Biochemist: What surface does this nanobody cover on its target, a DUF1540 domain-containing protein from Clostridium?

The target sequence is MTKLKCDARSCAYNNDYYCCINSIQVGGKEATHKSSTCCDSFAEKTGTISNSNQTPNPHMEIACEATNCVYNEDYKCDASEVRISGDHAGKPRETECATFHYK

The starting nanobody is EVQLQASGGGFVQPGGSLRLSCAASGATLTGGKMGWFRQAPGKEREFVSAIFSGILGLHYYADSVKGRFTISRDNSKNTVYLQMNSLRAEDTATYYCAWTESGSDFLDPSYWGQGTQVTVSS

Co-folded model of the target and the binder:
Amino acid sequence: MTKLKCDARSCAYNNDYYCCINSIQVGGKEATHKSSTCCDSFAEKTGTISNSNQTPNPHMEIACEATNCVYNEDYKCDASEVRISGDHAGKPRETECATFHYK
Amino acid sequence: EVQLQASGGGFVQPGGSLRLSCAASGATLTGGKMGWFRQAPGKEREFVSAIFSGILGLHYYADSVKGRFTISRDNSKNTVYLQMNSLRAEDTATYYCAWTESGSDFLDPSYWGQGTQVTVSS
């Protein structure tokens, strides 16, 4: 389980800098910089996705396509703490995994 | 080059079940998610469910279908399924599968399949 904090307050799943779903997918296949990663679970609040549970989950399972990251273990993140940045994001590519570290 | 083939629609009585399939062919689809959308006559297209291609198989549902619909994936057949149980008249629609690439807006899929009609009527 990884501790997750998320700056993307525009996301339907964000509540007070925590995520309200129990797992996320991080994109960034072939990324060599954190700016080429993103939270692919991001959904802007104004979309058609209903937001049924607003209970924050500070500990999560993180699927990750960024195999160049030192924390990536077989498409899962093994970091103890992950931060997602993307203040004012409107779509996944405007977020990034701030914890990414190139091998 | 990517082709998405949706199938499994039909006529069913209220309370009945149907299973939709979306088979993908062509280019490799990785890093994104396969989604199901539906559109009834005179209404806007709405999101139904999505499942990621990743190892954890993360998935989501619209509130209107939670508890009744189940999305699943069979990677050996490159196919996504939507099991629809406890069907209601308001579930009547053309159902579309669609692929959304990593980084893209969830509501702006890159590829769309042709629709399959689901009709729930007594």
């Amino acid at each position: 389980m990884t501790k997750l904090k998320c700056d993307a307050r525009s996301c339907a799943y964000n509540n007070d800098y925590y995520c309200c779903i129990n797992s996320i997918q991080v994109g960034g296949k072939e990324a060599t910089h954190k700016s080429s990663t993103c939270c692919d679970s991001f959904a802007e609040k104004t979309g058609t996705i209903s937001n049924s549970n607003q209970t924050p989950n500070p500990h999560m399972e993180i699927a990750c396509e960024a195999t160049n990251c030192v924390y990536n273990e077989d498409y899962k993140c093994d970091a103890s703490e992950v931060r997602i940045s993307g203040d004012h994001a409107g779509k996944p590519r405007e977020t990034e995994c701030a914890t990414f570290h190139y091998k | 080059e990517v082709q998405l083939q949706a199938s499994g629609g039909g006529f069913v009585q209220p309370g009945g079940s149907l299973r939709l399939s979306c088979a993908a062919s062509g280019a490799t689809l990785t890093g994104g998610k396969m989604g199901w959308f539906r559109q009834a006559p005179g209404k806007e297209r709405e999101f139904v469910s999505a499942i990621f291609s990743g190892i954890l198989g993360l998935h989501y549902y619209a509130d209107s279908v939670k508890g009744r619909f189940t999305i699943s994936r069979d990677n050996s057949k490159n196919t996504v399924y939507l099991q629809m149980n406890s069907l209601r008249a308001e579930d009547t629609a053309t159902y579309y599968c669609a692929w959304t690439e990593s980084g893209s807006d969830f509501l702006d899929p890159s590829y769309w399949g042709q629709g399959t009609q689901v009709t729930v009527s007594s």

Structural biologist: Mostly loops, with some strand around Gln25 and a bit of helix at Arg93. Numbering is sequential along each chain, not an antibody scheme. Nothing here is measured: structures and binding effects alike are computed.

Biochemist: What impact does the mutation Ile55Val, in the binder's CDR2, have on binding?

Structural biologist: Predicted strength is essentially unaffected. Both side chains rest against target Tyr75, so isoleucine's extra carbon seems dispensable. The starting design remains our template, the best so far.

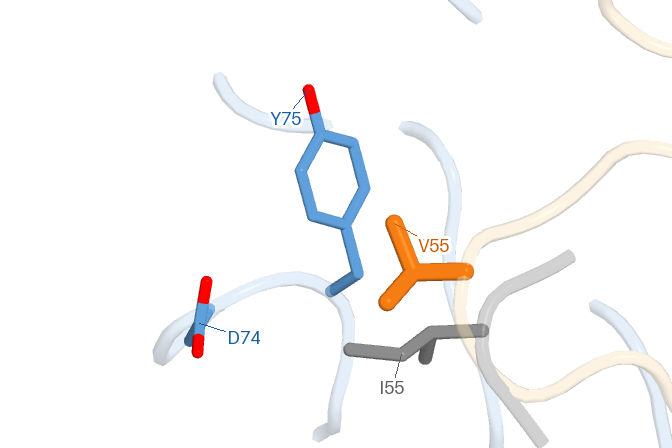
Ile55Val near target Asp74 and Tyr75, with the old side chain gray, the new one orange and target residues blue. Throughout, dashed lines are the polar contacts of just the one model drawn; the text follows the consensus of the predictions, so the two can differ.

Biochemist: Up, down or flat for Thr30Ser + Ser102His + Gly103Met?

Structural biologist: Far down, by prediction. In the template, CDR1's Thr30 hydrogen-bonds to target Lys29. In CDR3, Ser102 bonds to target Asp40, and Gly103's backbone to target Asp40 and Arg93. The variant cannot be placed reliably, so its contacts are unknown.

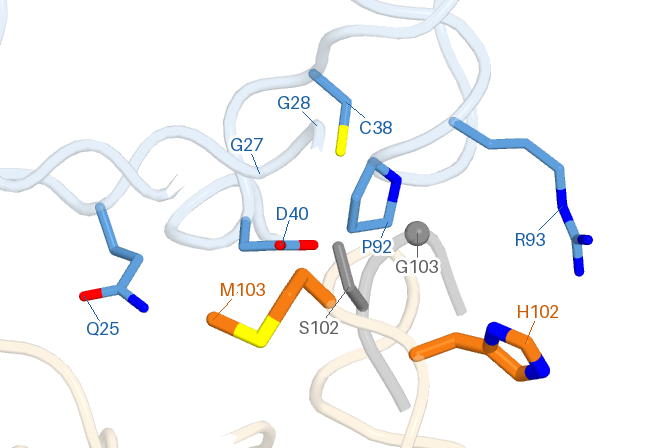
Ser102His + Gly103Met, laid onto the template's pose, near target Asp40 and Arg93.

Biochemist: Is Ile55Leu + Gly103Asp + Leu107Pro neutral?

Structural biologist: No, it is predicted to be very detrimental, with no trustworthy binding mode. Aspartate might be repelled by target Asp40, and proline might distort CDR3 where Leu107 grazes target Thr48, but neither is tested alone.

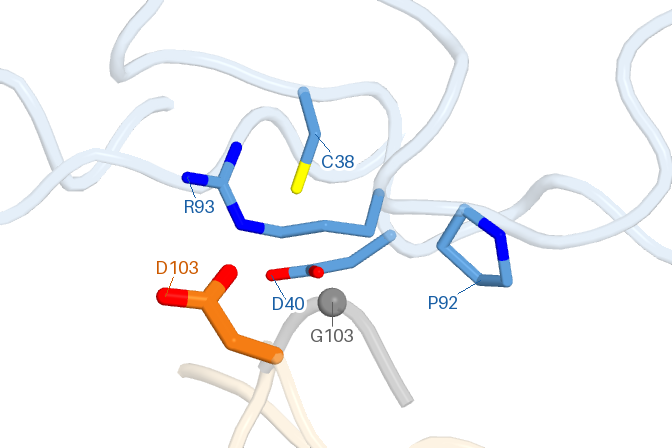
Gly103Asp near target Cys38, Asp40 and Arg93.

Biochemist: Briefly, what is expected of Leu58Ile + Phe106Val?

Structural biologist: Enhanced binding, so this becomes the template. In CDR2, Ile58 keeps leucine's contacts with target Ser23, Ile24 and Gln25 and adds Ala63, perhaps fitting these strands better. In CDR3, Val106 only brushes target Ile49, which phenylalanine lies against, and binder Tyr60 loses its bond to target Ser41. Neither mutation can take sole credit.

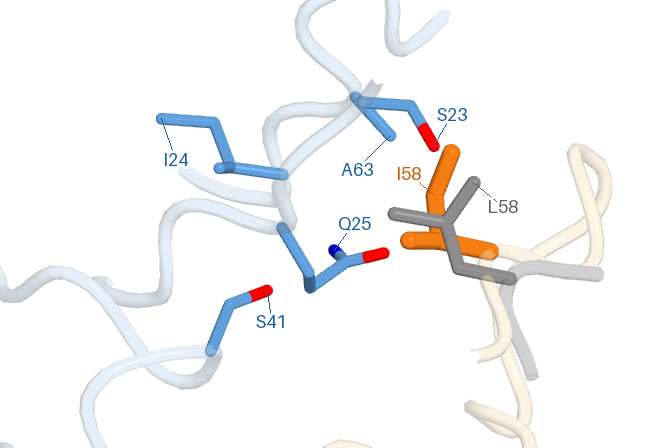
Leu58Ile beside target Ser23, Ile24, Gln25 and Ala63.

Biochemist: Is Gly103Pro a gain-of-affinity substitution?

Structural biologist: No, it reduces predicted affinity. Proline nestles against target Cys38 and Arg93 and keeps the backbone bond to Arg93, but loses the one to Asp40. Its missing amide hydrogen and rigid ring may both matter.

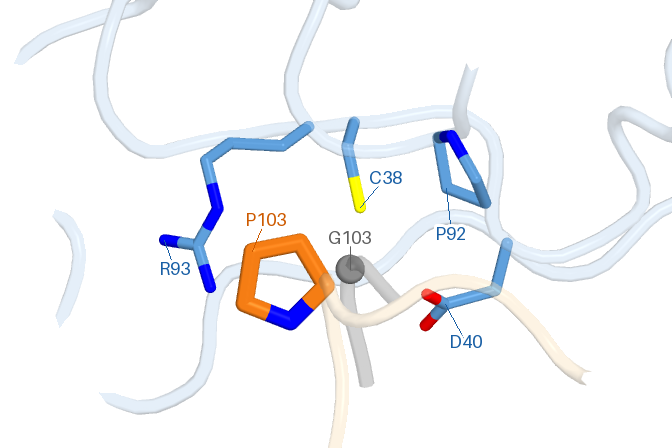
Gly103Pro among target Cys38, Asp40 and Arg93.

Biochemist: Could Phe52Tyr + Ile55Leu + Leu56Phe, all in CDR2, tighten the hold?

Structural biologist: No, the modelled hold is looser. Tyr52 adds a hydrogen bond to target Asp40, and Phe56 extends beyond target Ala63 and Lys76 to Glu61 and Ile62. But Leu55 merely skims target Tyr75, and Ile58 leaves target Ala63. Those losses may outweigh the gains.

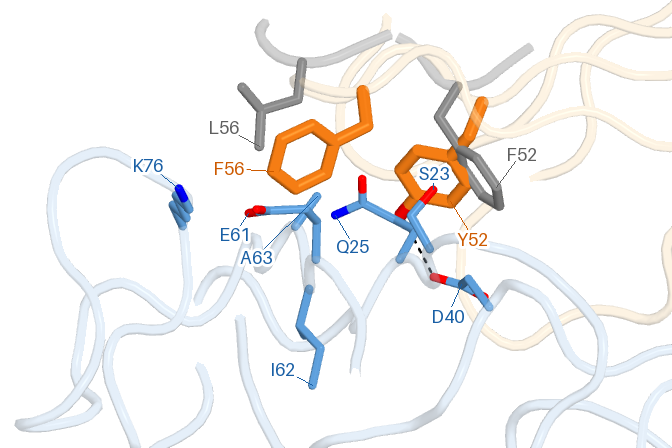
Phe52Tyr + Leu56Phe near target Asp40, Glu61, Ala63 and Lys76.

Biochemist: How does Gly31Pro + Gly103Asp affect binding strength?

Structural biologist: Predicted strength falls sharply, and no dependable pose emerges. Both glycines lie by target Asp40, CDR1's Gly31 only just touching it. Either replacement could restrict a loop that needs glycine's freedom.

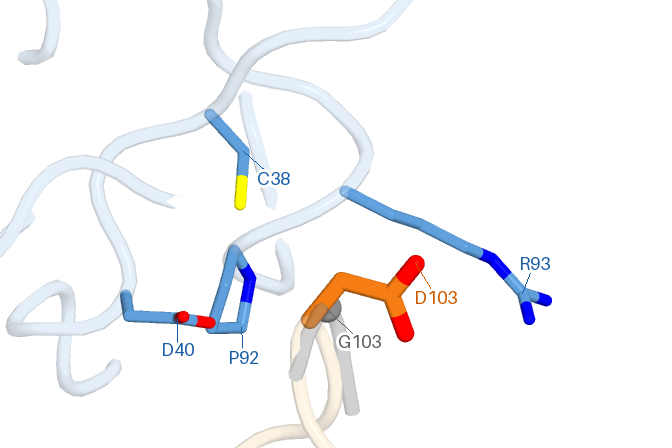
Gly103Asp beside target Asp40, Pro92 and Arg93.

Biochemist: Does Ile55Val + Val106Tyr + Leu107His send binding up, down or nowhere?

Structural biologist: Up, in the prediction, and it becomes the template. Where valine makes little contact, Tyr106 hydrogen-bonds to target Tyr13 and lies against Ser41. His107 takes over leucine's contact with target Ile49. The binder shifts, Val55's backbone bonds to target Glu65, and CDR1's Lys33 forms a salt bridge with target Asp40. Tyrosine's reach and hydroxyl plausibly help, though the trial doesn't isolate them.

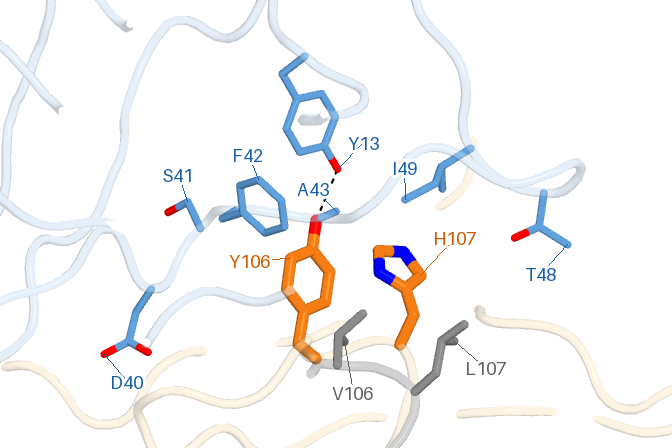
Val106Tyr + Leu107His near target Tyr13, Ser41 and Ile49.

Biochemist: Is Phe52Tyr + Ser102Glu + Gly103Ala a neutral change?

Structural biologist: No, it is computed to be highly detrimental. Tyr52 bonds to target Asp40's backbone but gives up phenylalanine's contact with target Ser41. Glu102 reaches target Gly27 and Gly28, trading serine's bond to Asp40 for a nearby like charge. Ala103 keeps glycine's backbone bonds. The culprit is unclear.

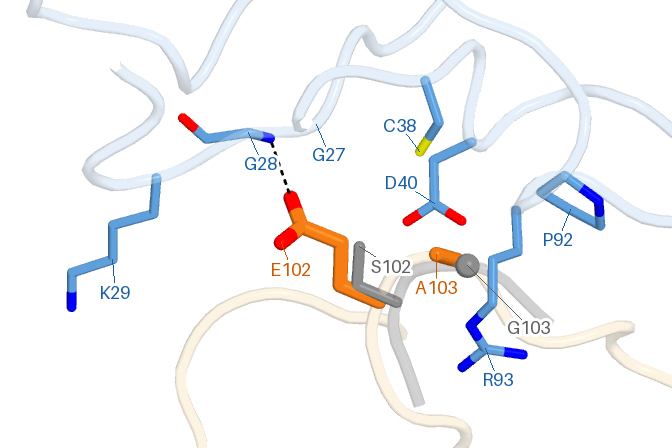
Ser102Glu + Gly103Ala near target Gly27, Gly28, Asp40 and Arg93.

Biochemist: In short, what should Val55Thr + Ile58Gly + Gly103Ala do?

Structural biologist: It is expected to diminish binding greatly. The pose moves, and neither Thr55 nor Gly58 keeps a stable contact, whereas valine covers target Tyr75 and isoleucine target Ile24, Gln25 and Ala63. Losing that nonpolar packing probably hurts, though Ala103, against target Arg93, may contribute.

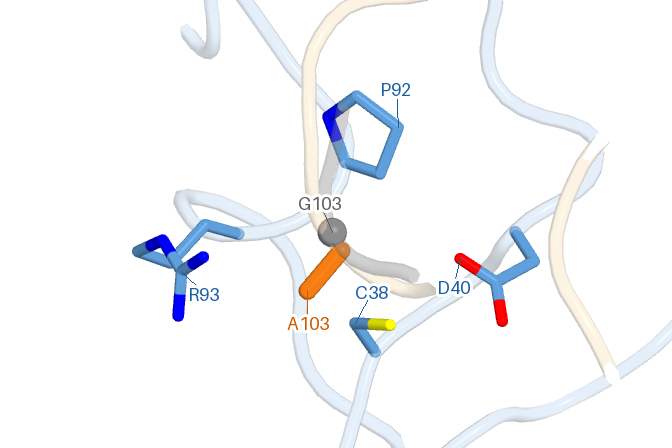
Gly103Ala beside target Asp40 and Arg93.

Biochemist: Does Lys33Arg + Gly103Ala gain affinity?

Structural biologist: No, predicted affinity drops. Despite keeping the positive charge, Arg33 loses lysine's salt bridge and hydrogen bond with target Asp40, and the binder shifts. Ala103 again preserves the backbone bonds, so either arginine's shape or alanine's methyl could be responsible.

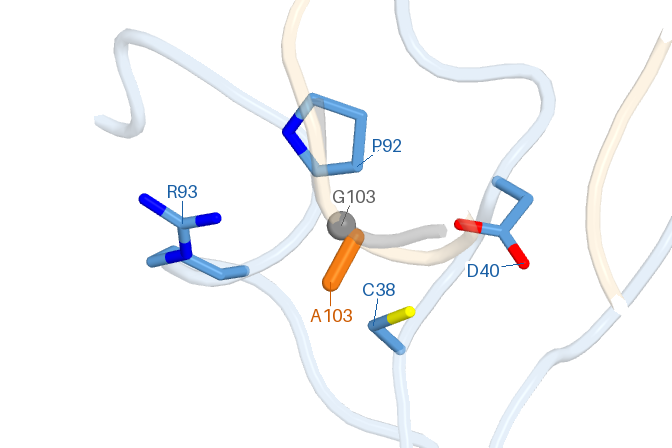
Gly103Ala near target Cys38, Asp40 and Arg93.

Biochemist: Could Ser102Tyr give a tighter hold?

Structural biologist: Yes, the modelled hold is tighter, making this the template. Serine's hydrogen bond to target Asp40 goes, as does binder Lys33's bond to that residue's backbone. Tyrosine instead spreads over target Gly27, Cys38 and Asp40 and bonds to Gly28's backbone. The longer reach seems to pay.

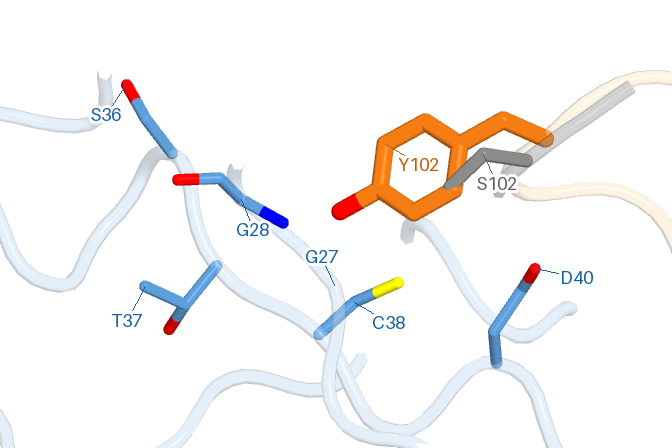
Ser102Tyr beside target Gly27, Gly28, Cys38 and Asp40.

Biochemist: What is the impact of Gly54Leu + Ile58Trp + Tyr102Thr?

Structural biologist: Predicted strength decreases steeply. Leu54 presses on target Gln25, Ala63 and Glu65, where glycine makes little contact, and Trp58 abandons Gln25 and Ala63 for target Ile21 and Ser23. Thr102 loses target Cys38 and Gly28. The pose changes and binder Val55 and Leu56 leave target Tyr75, suggesting a crowded CDR2.

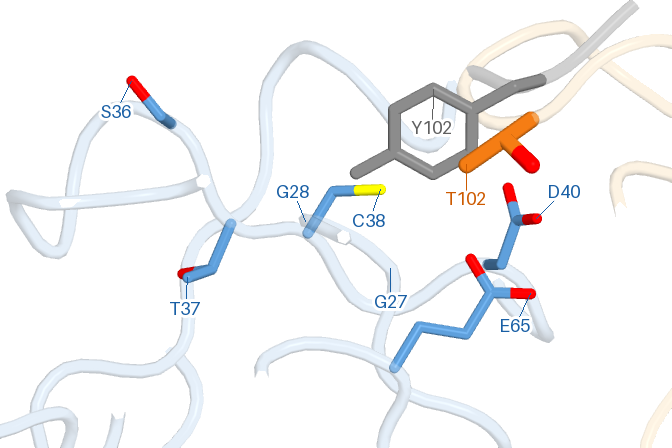
Tyr102Thr near target Gly27, Cys38 and Asp40.

Biochemist: Up, down or flat for Asp105His, in CDR3?

Structural biologist: Down, as modelled. Both residues touch target Ala43 and hydrogen-bond to target Glu44's backbone, so the contacts don't explain it.

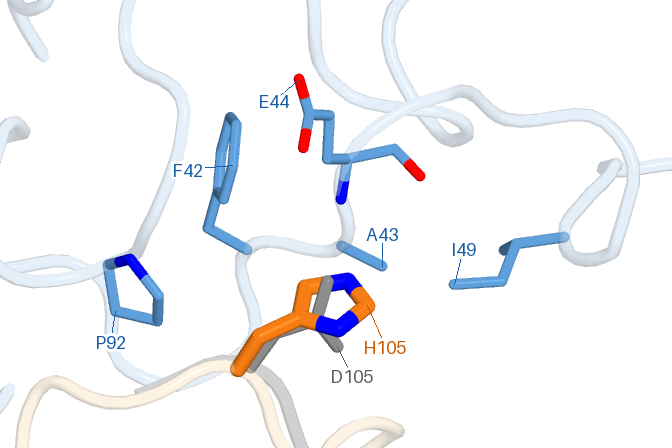
Asp105His beside target Ala43 and Glu44.

Biochemist: Is Tyr102Glu neutral?

Structural biologist: Yes, about neutral by prediction, and the template keeps tyrosine. Glutamate loses target Cys38 and Gly28 but still covers Gly27 and Asp40, and its backbone bonds to target Arg93. So a ring seems optional, and the charge near Asp40 is tolerated. That makes Glu102 a weaker suspect in the earlier triple mutant.

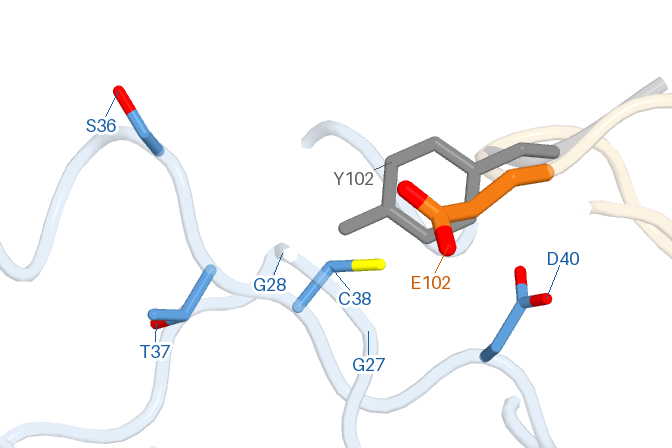
Tyr102Glu beside target Gly27, Cys38 and Asp40.

Biochemist: What is expected from Ser104Arg + Tyr106Asn?

Structural biologist: Greatly diminished binding. Arg104 loses serine's hydrogen bond to target Arg93, perhaps through repulsion, and just grazes target Pro92. Asn106 bonds to target Phe42's backbone instead of engaging Tyr13 and Ser41. Binder Lys33's salt bridge also disappears. Either mutation could be responsible.

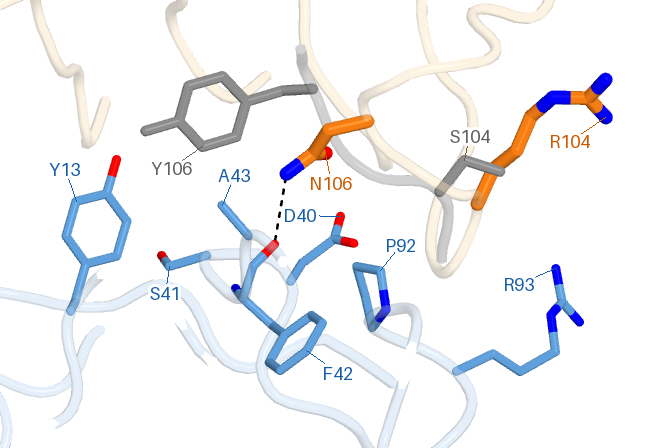
Ser104Arg + Tyr106Asn near target Tyr13, Ser41, Phe42 and Arg93.

Biochemist: Which design comes out best overall?

Structural biologist: The one carrying Ile55Val + Leu58Ile + Ser102Tyr + Phe106Tyr + Leu107His. It is predicted to bind far better than the start, with a confidently modelled interface.

Its sequence is EVQLQASGGGFVQPGGSLRLSCAASGATLTGGKMGWFRQAPGKEREFVSAIFSGVLGIHYYADSVKGRFTISRDNSKNTVYLQMNSLRAEDTATYYCAWTEYGSDYHDPSYWGQGTQVTVSS

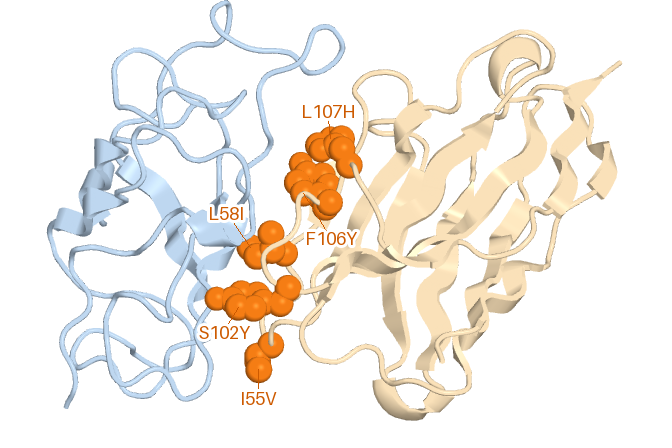
The final complex, target pale blue and binder pale orange, with side chains that differ from the start as orange spheres.

Biochemist: So what does this target want from a binder?

Structural biologist: The predictions favor surrounding target Asp40 with binder Lys33 for the salt bridge, Phe52 for packing, and a far-reaching side chain at 102, tyrosine or glutamate. They favor glycine at 103, its backbone bonded to target Asp40 and Arg93. Every variant replacing it fares worse, though only proline is tested alone.

Further along the binder's CDR3, they favor Ser104 bonding to target Arg93, Asp105 by target Ala43 and Glu44, Tyr106 reaching target Tyr13, and His107 on target Ile49. In CDR2, they favor medium-sized nonpolar side chains: valine or isoleucine at 55 and leucine at 56 against target Tyr75, and isoleucine at 58 on target Gln25 and Ala63. Framework Tyr60, never varied, covers target Ile21 and Ser41.

They disfavor proline at 103 and histidine at 105. On evidence from combined mutations only, they also argue against enlarging or stripping CDR2's side chains, arginine at 33 or 104, and asparagine at 106.